Reading a minibinder's interface with a PspA/IM30 family protein

The target is a PspA/IM30 family protein from Planctomycetota, or possibly one domain of it: MSTSDVRNIDSLQRLRTGVLSMADSWEKTLQEIRISIHRADQYFGDEVPRYWRHQTELAERELTEAKDNLQQKQSSARAGDRVSALEAQKRVAAAKARLDLCRDRYRTAKSLAIEIRHQCDELLGPLADMTEHSDNLLPAAALKLGTLLEWLHRYADAAQLPVSPDEAFASPTGPPSDPPPDPPASDAP

The starting design is a 63-residue minibinder: MLEKIIKVYDEVSKATRAQIKFVKKNGINSVNAKEIKKRFSKLLKLQAELIKLIDEDLKEFGK

Backbone model:
């Protein structure tokens, strides 16, 4: 086996190992990506809208309570109630501002949920294609590299017979000696 | 042919590392999902080229 053939065998062996390592790395990474897609869909599709829906309900209740309190303070003739009426009016204004914010945030959350679901759904096709590569096509390519390595080894052994012109310089290991008796279990001539 | 296969493998390996780094750093949201899809499309093309070159080399050598 010439020095050139040894370097080619080494390169092909490293390439085969790299392809298998790449397939394994993608298998693990694709699982992590699927978990992240599910988490994003759950968070933006359910948790965030549910939070703002609840905040809206709380803000509606507070506004109602603030309005009722203001009405009570406005119907009283006592001087302490006039100061309390000004404070109650500020409470109503704050409750209305909070309610407006919550309603806007809920509307935005619902719109975002639809967009995230759409974007996550569009990833399902590419993810399936990557999974086919990692589970099947890359391992199959590694097997083909293994076959190339076997054939290269057999070809290098056969080069102890008549040498092609291109290999005459690459085979300086001395004149051909008696060839090895045979390949492994299969009959060789 | 082996040099071309190794060159494409290096490109696939580099793109793989970049995609993994991007997803781990940025996560998934409406903006990132589009970029993730684009990067997957590029990577799938490079991997398909690698697989094709390996298959062609095997068929030629086996003749």
């Amino acid at each position: 086996m010439s020095t050139s053939d040894v370097r080619n065998i080494d390169s092909l062996q490293r390439l085969r190992t790299g392809v298998l390592s790449m397939a394994d790395s993608w298998e693990k990474t694709l699982q992590e990506i699927r978990i992240s897609i599910h988490r994003a869909d759950q968070y933006f599709g359910d948790e965030v809208p549910r939070y703002w829906r609840h905040q809206t309900e709380l803000a509606e209740r507070e506004l109602t309570e603030a309005k009722d309190n203001l009405q009570q303070k406005q119907s009283s003739a006592r001087a302490g109630d006039r100061v309390s009426a000004l404070e109650a009016q500020k409470r109503v204004a704050a409750a209305k501002a909070r309610l407006d914010l919550c309603r806007d945030r809920y509307r935005t959350a619902k719109s975002l949920a639809i967009e995230i679901r759409h974007q996550c759904d569009e990833l399902l096709g590419p993810l399936a294609d990557m999974t086919e590569h990692s589970d099947n096509l890359l391992p199959a390519a590694a097997l083909k590299l293994g076959t190339l390595l076997e054939w290269l080894h057999r070809y290098a052994d056969a080069a102890q017979l008549p040498v092609s012109p291109d290999e005459a310089f690459a085979s300086p290991t001395g004149p051909p000696s008696d060839p090895p008796p045979d390949p492994p279990a299969s009959d060789a001539p | 042919m082996l040099e071309k296969i190794i060159k494409v493998y290096d490109e696939v390996s580099k793109a793989t590392r970049a995609q993994i780094k991007f997803v781990k750093k940025n996560g998934i949201n409406s903006v990132n999902a589009k970029e993730i899809k684009k990067r997957f499309s590029k990577l799938l093309k490079l991997q398909a080229e690698l697989i094709k070159l390996i298959d062609e080399d095997l068929k030629e050598f086996g003749k």

The site is a long, largely hydrophobic surface on the target's helices. The binder's first helix lies along the target from Asn8 to Ile33, passing Met22 and Trp26. After a short loop, its second helix runs from target Gln119 to Tyr155. All structures and outcomes here come from computation, with no laboratory measurement behind them. Each candidate carries one or more binder replacements and is compared with the current lead, initially the starting design.

Assume Ala33Ser is introduced. Is binding predicted to drop? Yes, sharply. Binder Ala33, early in the second helix, rests against target Gln119, and with serine the binder can no longer be placed reliably. Serine is more polar and less favorable in a helix, which may matter here, but there is no dependable structure to check. The starting design remains the current lead.

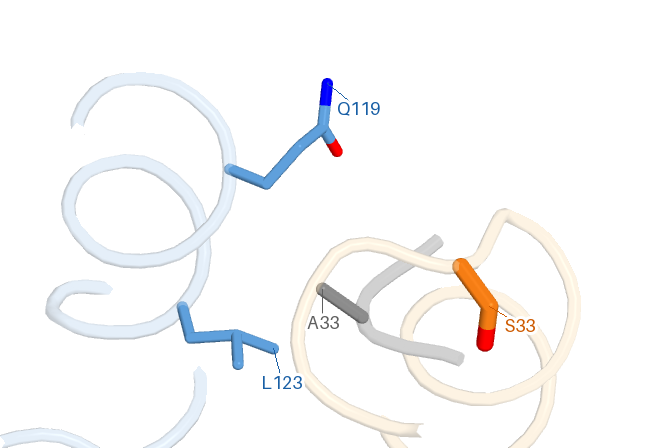
Ala33Ser is overlaid on the earlier pose near target Gln119 and Leu123, with the old side chain gray, the new one orange and target residues blue. These views use one predicted model apiece and draw its polar contacts as dashes; the text goes by what most predictions agree on, which may be fewer bonds.

Should Thr16Ser go into an affinity-maturation round? Yes, it is predicted to boost binding. In the first helix, both threonine and serine touch target Trp26 and hydrogen-bond to it. Binder Ile20 now reaches Trp26 too, while binder Ile28 loses target Ile37. Shedding a methyl group while keeping the hydroxyl may let the helix settle more comfortably around the tryptophan. This candidate becomes the current lead.

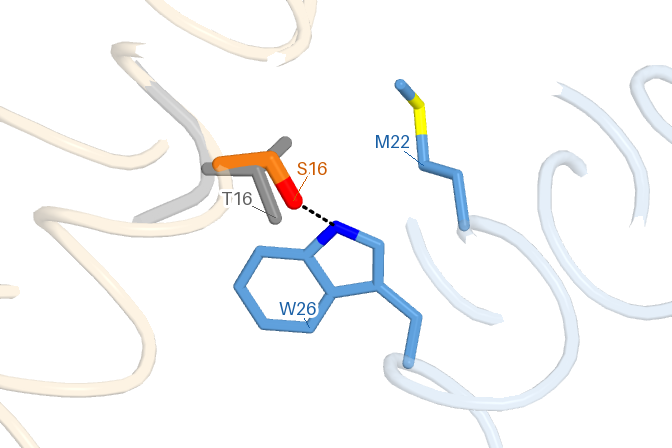
Thr16Ser is shown with target Met22 and Trp26.

Does predicted binding rise after Ile54Arg? No, it falls steeply. Binder Ile54 sits late in the second helix against target Ala141 and Leu145, and the arginine version has no trustworthy bound structure. A long, charged side chain is probably a poor match for this nonpolar patch. The replacement is dropped.

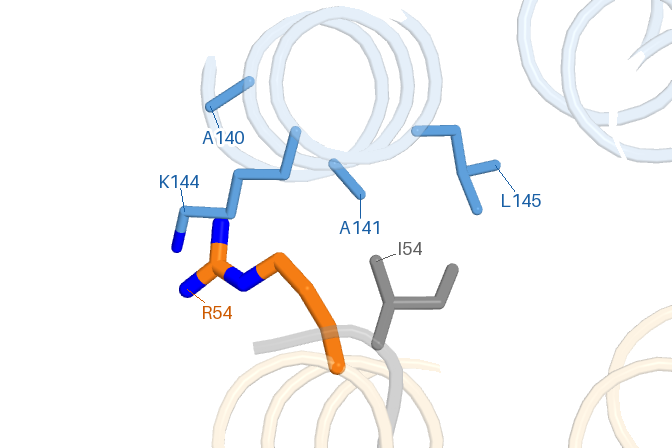
Ile54Arg is overlaid on the earlier pose beside target Ala140, Ala141, Lys144 and Leu145.

After Val12Met, how well is the binder expected to bind? Much less well than before. Either side chain meets target Met22 from the first helix, but in the second helix, binder Ile51 loses target Leu138 and binder Ile54 loses target Ala141. The longer methionine may wedge the partners apart, despite small contact gains elsewhere. Valine stays.

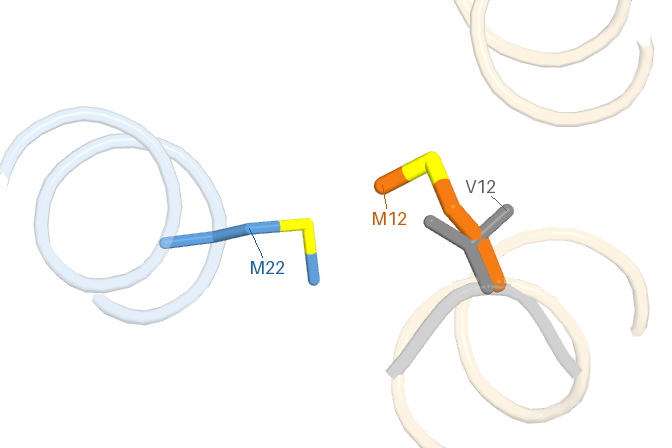
Val12Met is shown against target Met22.

Suppose Lys24Leu, Ala33Glu, Lys34Leu and Leu44Asp are made together. Is binding predicted to drop? Yes, by a wide margin, and no convincing complex emerges. In the current lead, binder Lys24 only grazes the target, Ala33 and Lys34 touch target Gln119, and Leu44 lies against target Asp129, Met130 and His133. An aspartate beside Asp129 could be repelled, but the blame cannot be assigned to one replacement. None is kept.

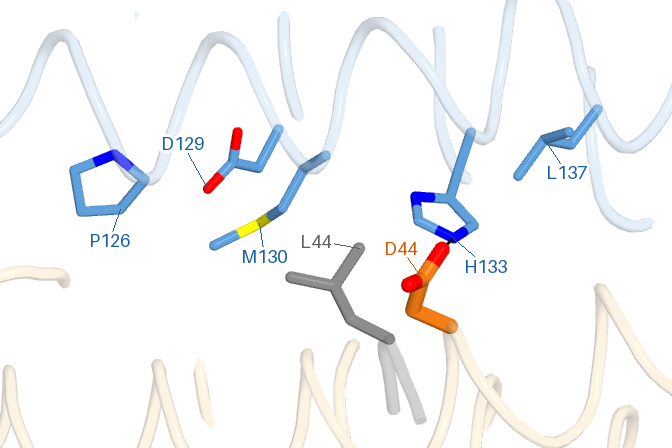
Leu44Asp is shown with target Pro126, Asp129, Met130, His133 and Leu137.

Is Gln47Asn worth taking into affinity maturation? No, it is predicted to undermine binding severely. Binder Gln47, midway along the second helix, hydrogen-bonds to target His133. Asparagine keeps that bond and also presses against the histidine, so the contacts do not explain the loss. Its shorter reach or weaker preference for helices might be responsible. Glutamine stays.

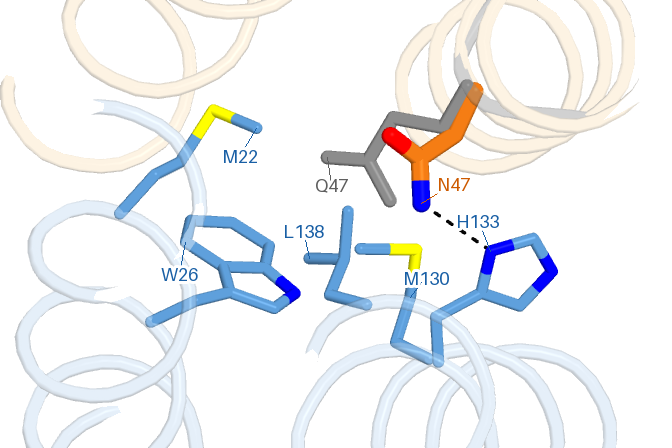
Gln47Asn is shown among target Met22, Trp26, Met130, His133 and Leu138.

Does computed binding rise after Arg17Lys, Val23Ile, Ala48Ser and Asp55Glu? No, it stays about flat. Binder positions 17 and 48 have little or no target contact before or after. Isoleucine at 23 keeps target Ile33 and adds Trp26, while glutamate at 55 gives up the aspartate's salt bridge to target Lys144. Gains and losses may cancel, or each may be minor. The current lead is unchanged.

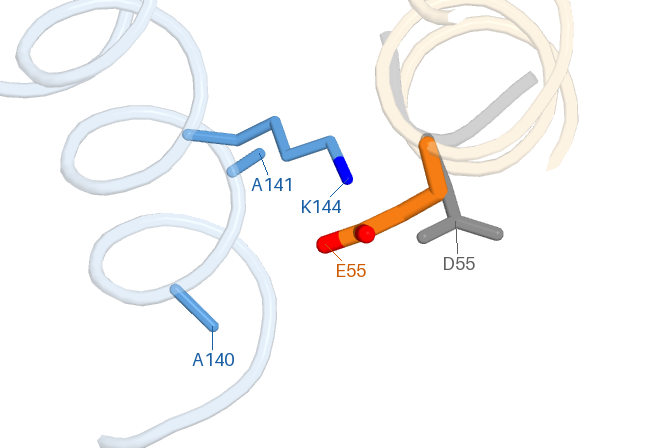
Asp55Glu is shown near target Ala140, Ala141 and Lys144.

How does predicted binding look after Ile54Leu? Far weaker. Leucine still touches target Ala141 and Leu145, yet farther up the helix binder Lys37 loses its salt bridge to target Glu122, and binder Phe40 loses target Ile33. Since both arginine and leucine fare badly, position 54 seems to need isoleucine's shape as well as its hydrophobicity. Isoleucine is retained.

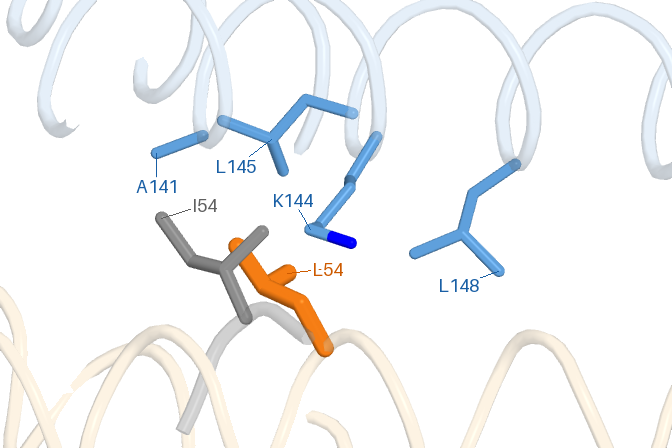
Ile54Leu is shown with target Ala141, Lys144, Leu145 and Leu148.

Assume Ser30Ile, Leu44Phe, Ala48Asn and Leu58Glu are combined. Is binding predicted to drop? Yes, greatly. Binder Ile30 gains a hold on target Glu115, Ile116 and Gln119, and binder Asn48 hydrogen-bonds to target His133. However, phenylalanine at 44 loses target Met130, and glutamate at 58 keeps Lys144 but loses Thr147, Leu148 and Trp151. The lost hydrophobic packing is a plausible cause, though no replacement is tested alone. The set is discarded.

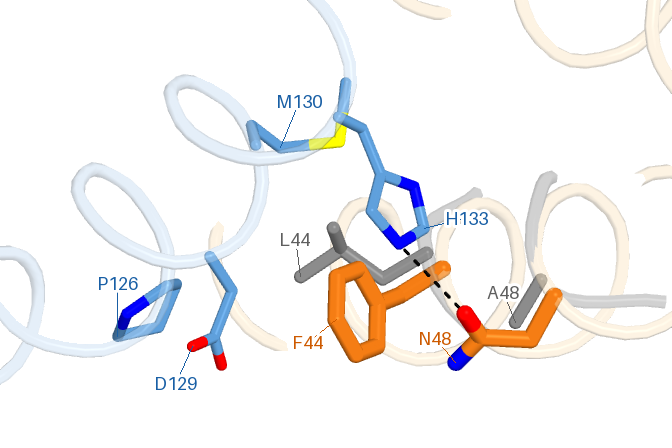
Leu44Phe and Ala48Asn are shown with target Pro126, Asp129, Met130 and His133.

Should Ser30Phe go forward to affinity maturation? Yes, it is expected to strengthen binding. At the start of the second helix, binder Ser30 only brushes target Ile116. Phenylalanine reaches target Ala40, Ile116, Gln119 and Cys120, apparently covering a largely nonpolar patch that serine leaves open. This candidate is now the current lead.

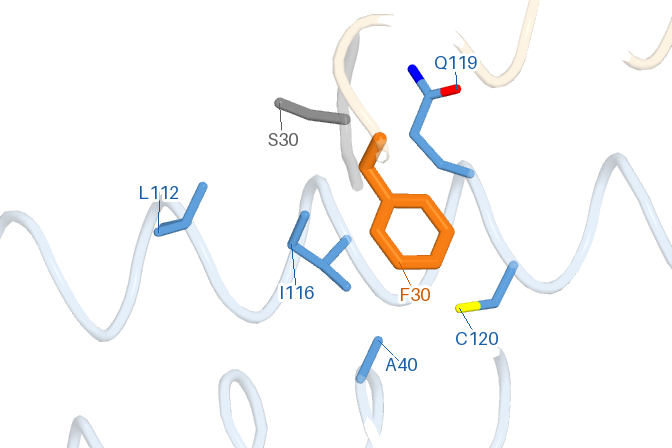
Ser30Phe is shown among target Ala40, Leu112, Ile116, Gln119 and Cys120.

Does modelled binding rise after Phe30Ala? No, it falls. Alanine keeps target Ile116 but cannot reach Ala40, Gln119 or Cys120. Together with the serine result, this suggests that very small side chains leave useful surface uncovered here. Phenylalanine stays in the current lead.

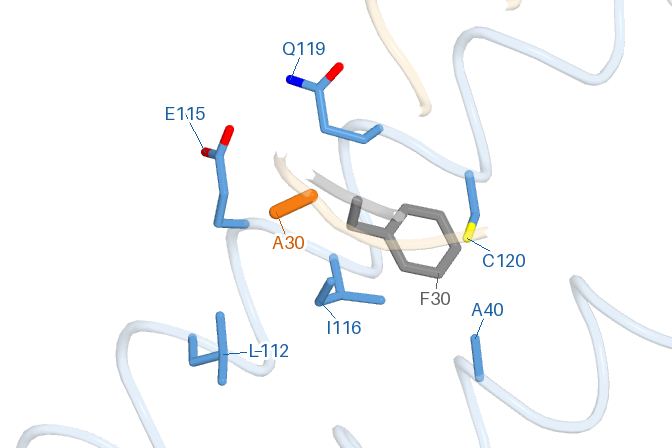
Phe30Ala is shown with target Ala40, Leu112, Glu115, Ile116, Gln119 and Cys120.

After Ile20Pro, how well is the binder predicted to bind? Much worse than before. Binder Ile20 lies on target Ser25 and Trp26, whereas proline touches Trp26 and Thr29, and nearby binder Ser16 loses target Met22. Proline lacks the backbone hydrogen that a helix needs for its regular bonding, so it probably distorts the first helix. It is not adopted.

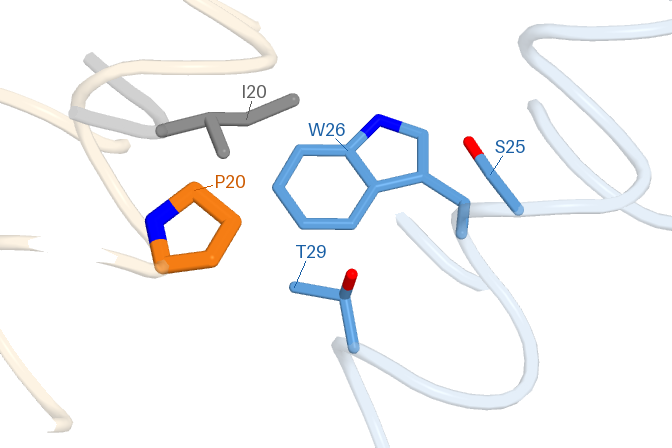
Ile20Pro is shown beside target Ser25, Trp26 and Thr29.

Suppose Ser16Gln is introduced. Is binding predicted to drop? Yes, it is. In the current lead, binder Ser16 touches target Met22 and hydrogen-bonds to Trp26. Glutamine bonds to the backbone of Met22 instead and merely rests on Trp26. With serine ahead of both threonine and glutamine, this spot seems to prefer a very small side chain that can bond to the tryptophan. Serine stays.

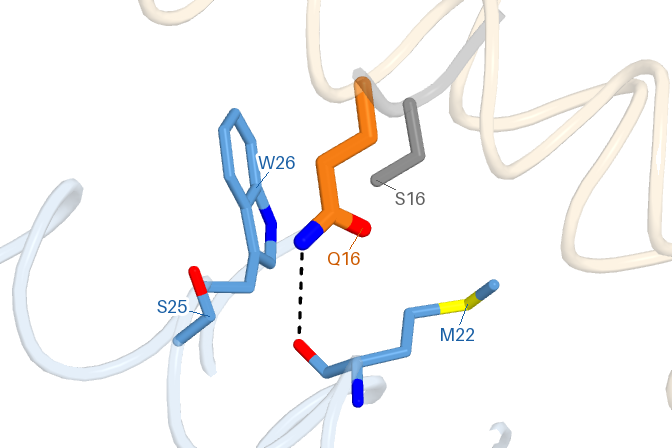
Ser16Gln is shown with target Met22, Ser25 and Trp26.

Does Ile36Arg belong in an affinity-maturation round? No, it is predicted to weaken binding greatly. Binder Ile36, in the second helix, sits against target Leu123. Arginine keeps that contact and adds a hydrogen bond to target Gln119, but binder Ala33, Lys37 and Phe40 lose target Gln119, Pro126 and Ile33, respectively. The new bond probably cannot repay the cost of fitting a bulky, charged group beside leucine. Isoleucine is kept.

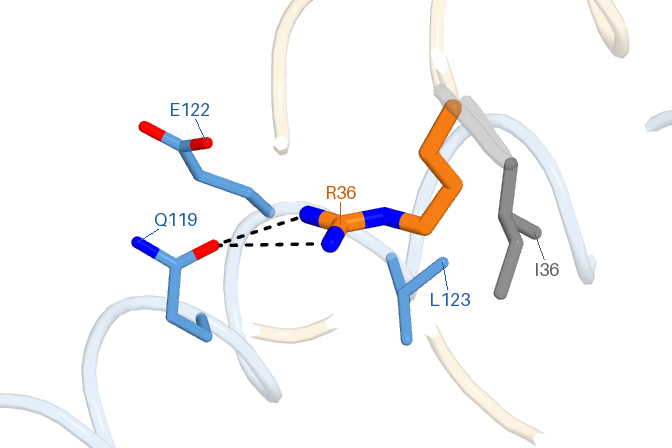
Ile36Arg is shown with target Gln119, Glu122 and Leu123.

Does predicted binding rise after Ile5Met, Phe30Val, Phe40Leu and Phe61Gln? Yes, it rises. Binder position 5 remains only lightly engaged, and valine at 30 covers a smaller patch, target Glu115 and Ile116. Leucine at 40 loses target Ile33 but holds Trp26, Pro126, Leu127 and Met130. Glutamine at 61 loses target Leu152, keeps Leu148 and Trp151, and gains a backbone hydrogen bond with Tyr155. No single replacement can take the credit, but these aromatic rings are evidently dispensable in this combination. The candidate becomes the current lead.

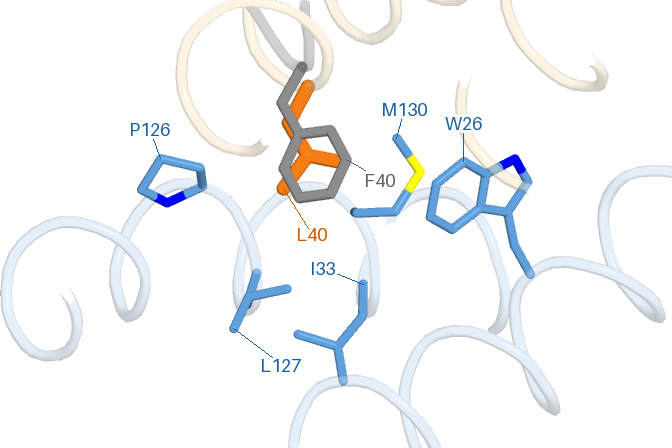
Phe40Leu is shown among target Trp26, Ile33, Pro126, Leu127 and Met130.

What is expected of binding after Asn29Ala? It is predicted to be far weaker. Binder Asn29, in the loop, only skims target Ile116, and alanine only skims target Phe44. Nearby, binder Val23, Ile28 and Lys34 lose target Thr29, Ala40 and Gln119, respectively. Asparagine often shapes turns and caps helices, so its value may lie in positioning its neighbors. It stays.

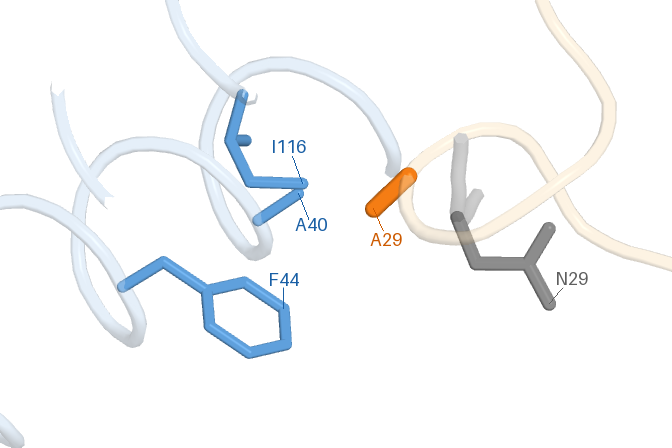
Asn29Ala is shown near target Ala40, Phe44 and Ile116.

Assume Lys37Asp, Leu44Tyr, Gln47Asn and Ile54Met are made together. Is binding predicted to drop? Yes, drastically, with no reliable placement of the binder. Aspartate puts a negative charge where binder Lys37 pairs with target Glu122. The other replacements alter residues that meet target Met130, His133 and Leu145. Gln47Asn has already fared badly alone in an earlier lead, but its share here is unknown. The current lead stands.

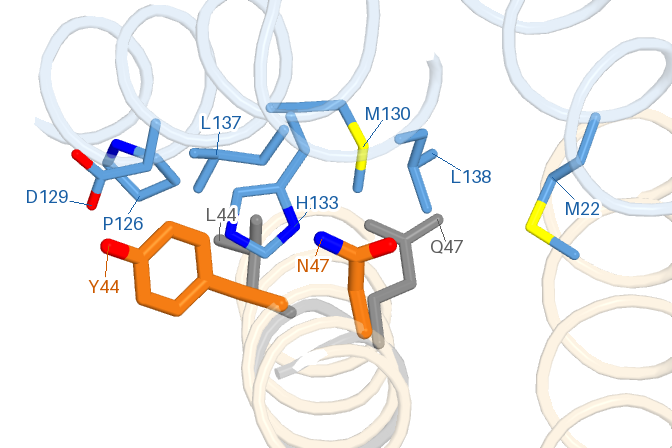
Gln47Asn and Leu44Tyr are overlaid on the earlier pose with target Met22, Pro126, Asp129, Met130, His133, Leu137 and Leu138.

The best design overall carries Ile5Met, Thr16Ser, Ser30Val, Phe40Leu and Phe61Gln relative to the start. It has a confidently modelled interface and is predicted to bind far better than the starting design: MLEKMIKVYDEVSKASRAQIKFVKKNGINVVNAKEIKKRLSKLLKLQAELIKLIDEDLKEQGK

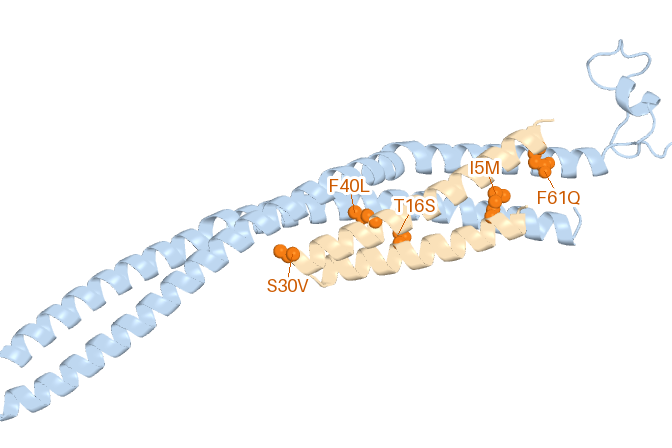
The final complex shows the target in pale blue, the binder in pale orange and the side chains that differ from the start as orange spheres.

For this target, the predictions favor a long hydrophobic face with closely fitted side chains. On the binder's first helix, Tyr9, a compact Val12, Ile20 and Val23 cover the target from Leu15 to Ile33, while a small Ser16 hydrogen-bonds to Trp26. The loop does best with Asn29 retained. Position 30 appears to want a nonpolar group larger than alanine against target Ile116: phenylalanine helps by itself, and valine works in combination.

On the second helix, the predictions favor Ala33 near target Gln119, Ile36 on Leu123, leucines at 40, 43 and 44 around Met130, and isoleucines at 51 and 54 against Leu137, Leu138 and Leu145. Binder Leu58 and Gln61 cover target Leu148 and Trp151. Binder Gln47 bonds to target His133, and binder Lys37 and Asp55 pair with target Glu122 and Lys144, though neither salt bridge is tested alone. The predictions argue against charges at the hydrophobic positions, proline within the first helix, and longer side chains at 12 or 16. They also discourage seemingly mild swaps at 33, 47 and 54, even where the local contacts survive.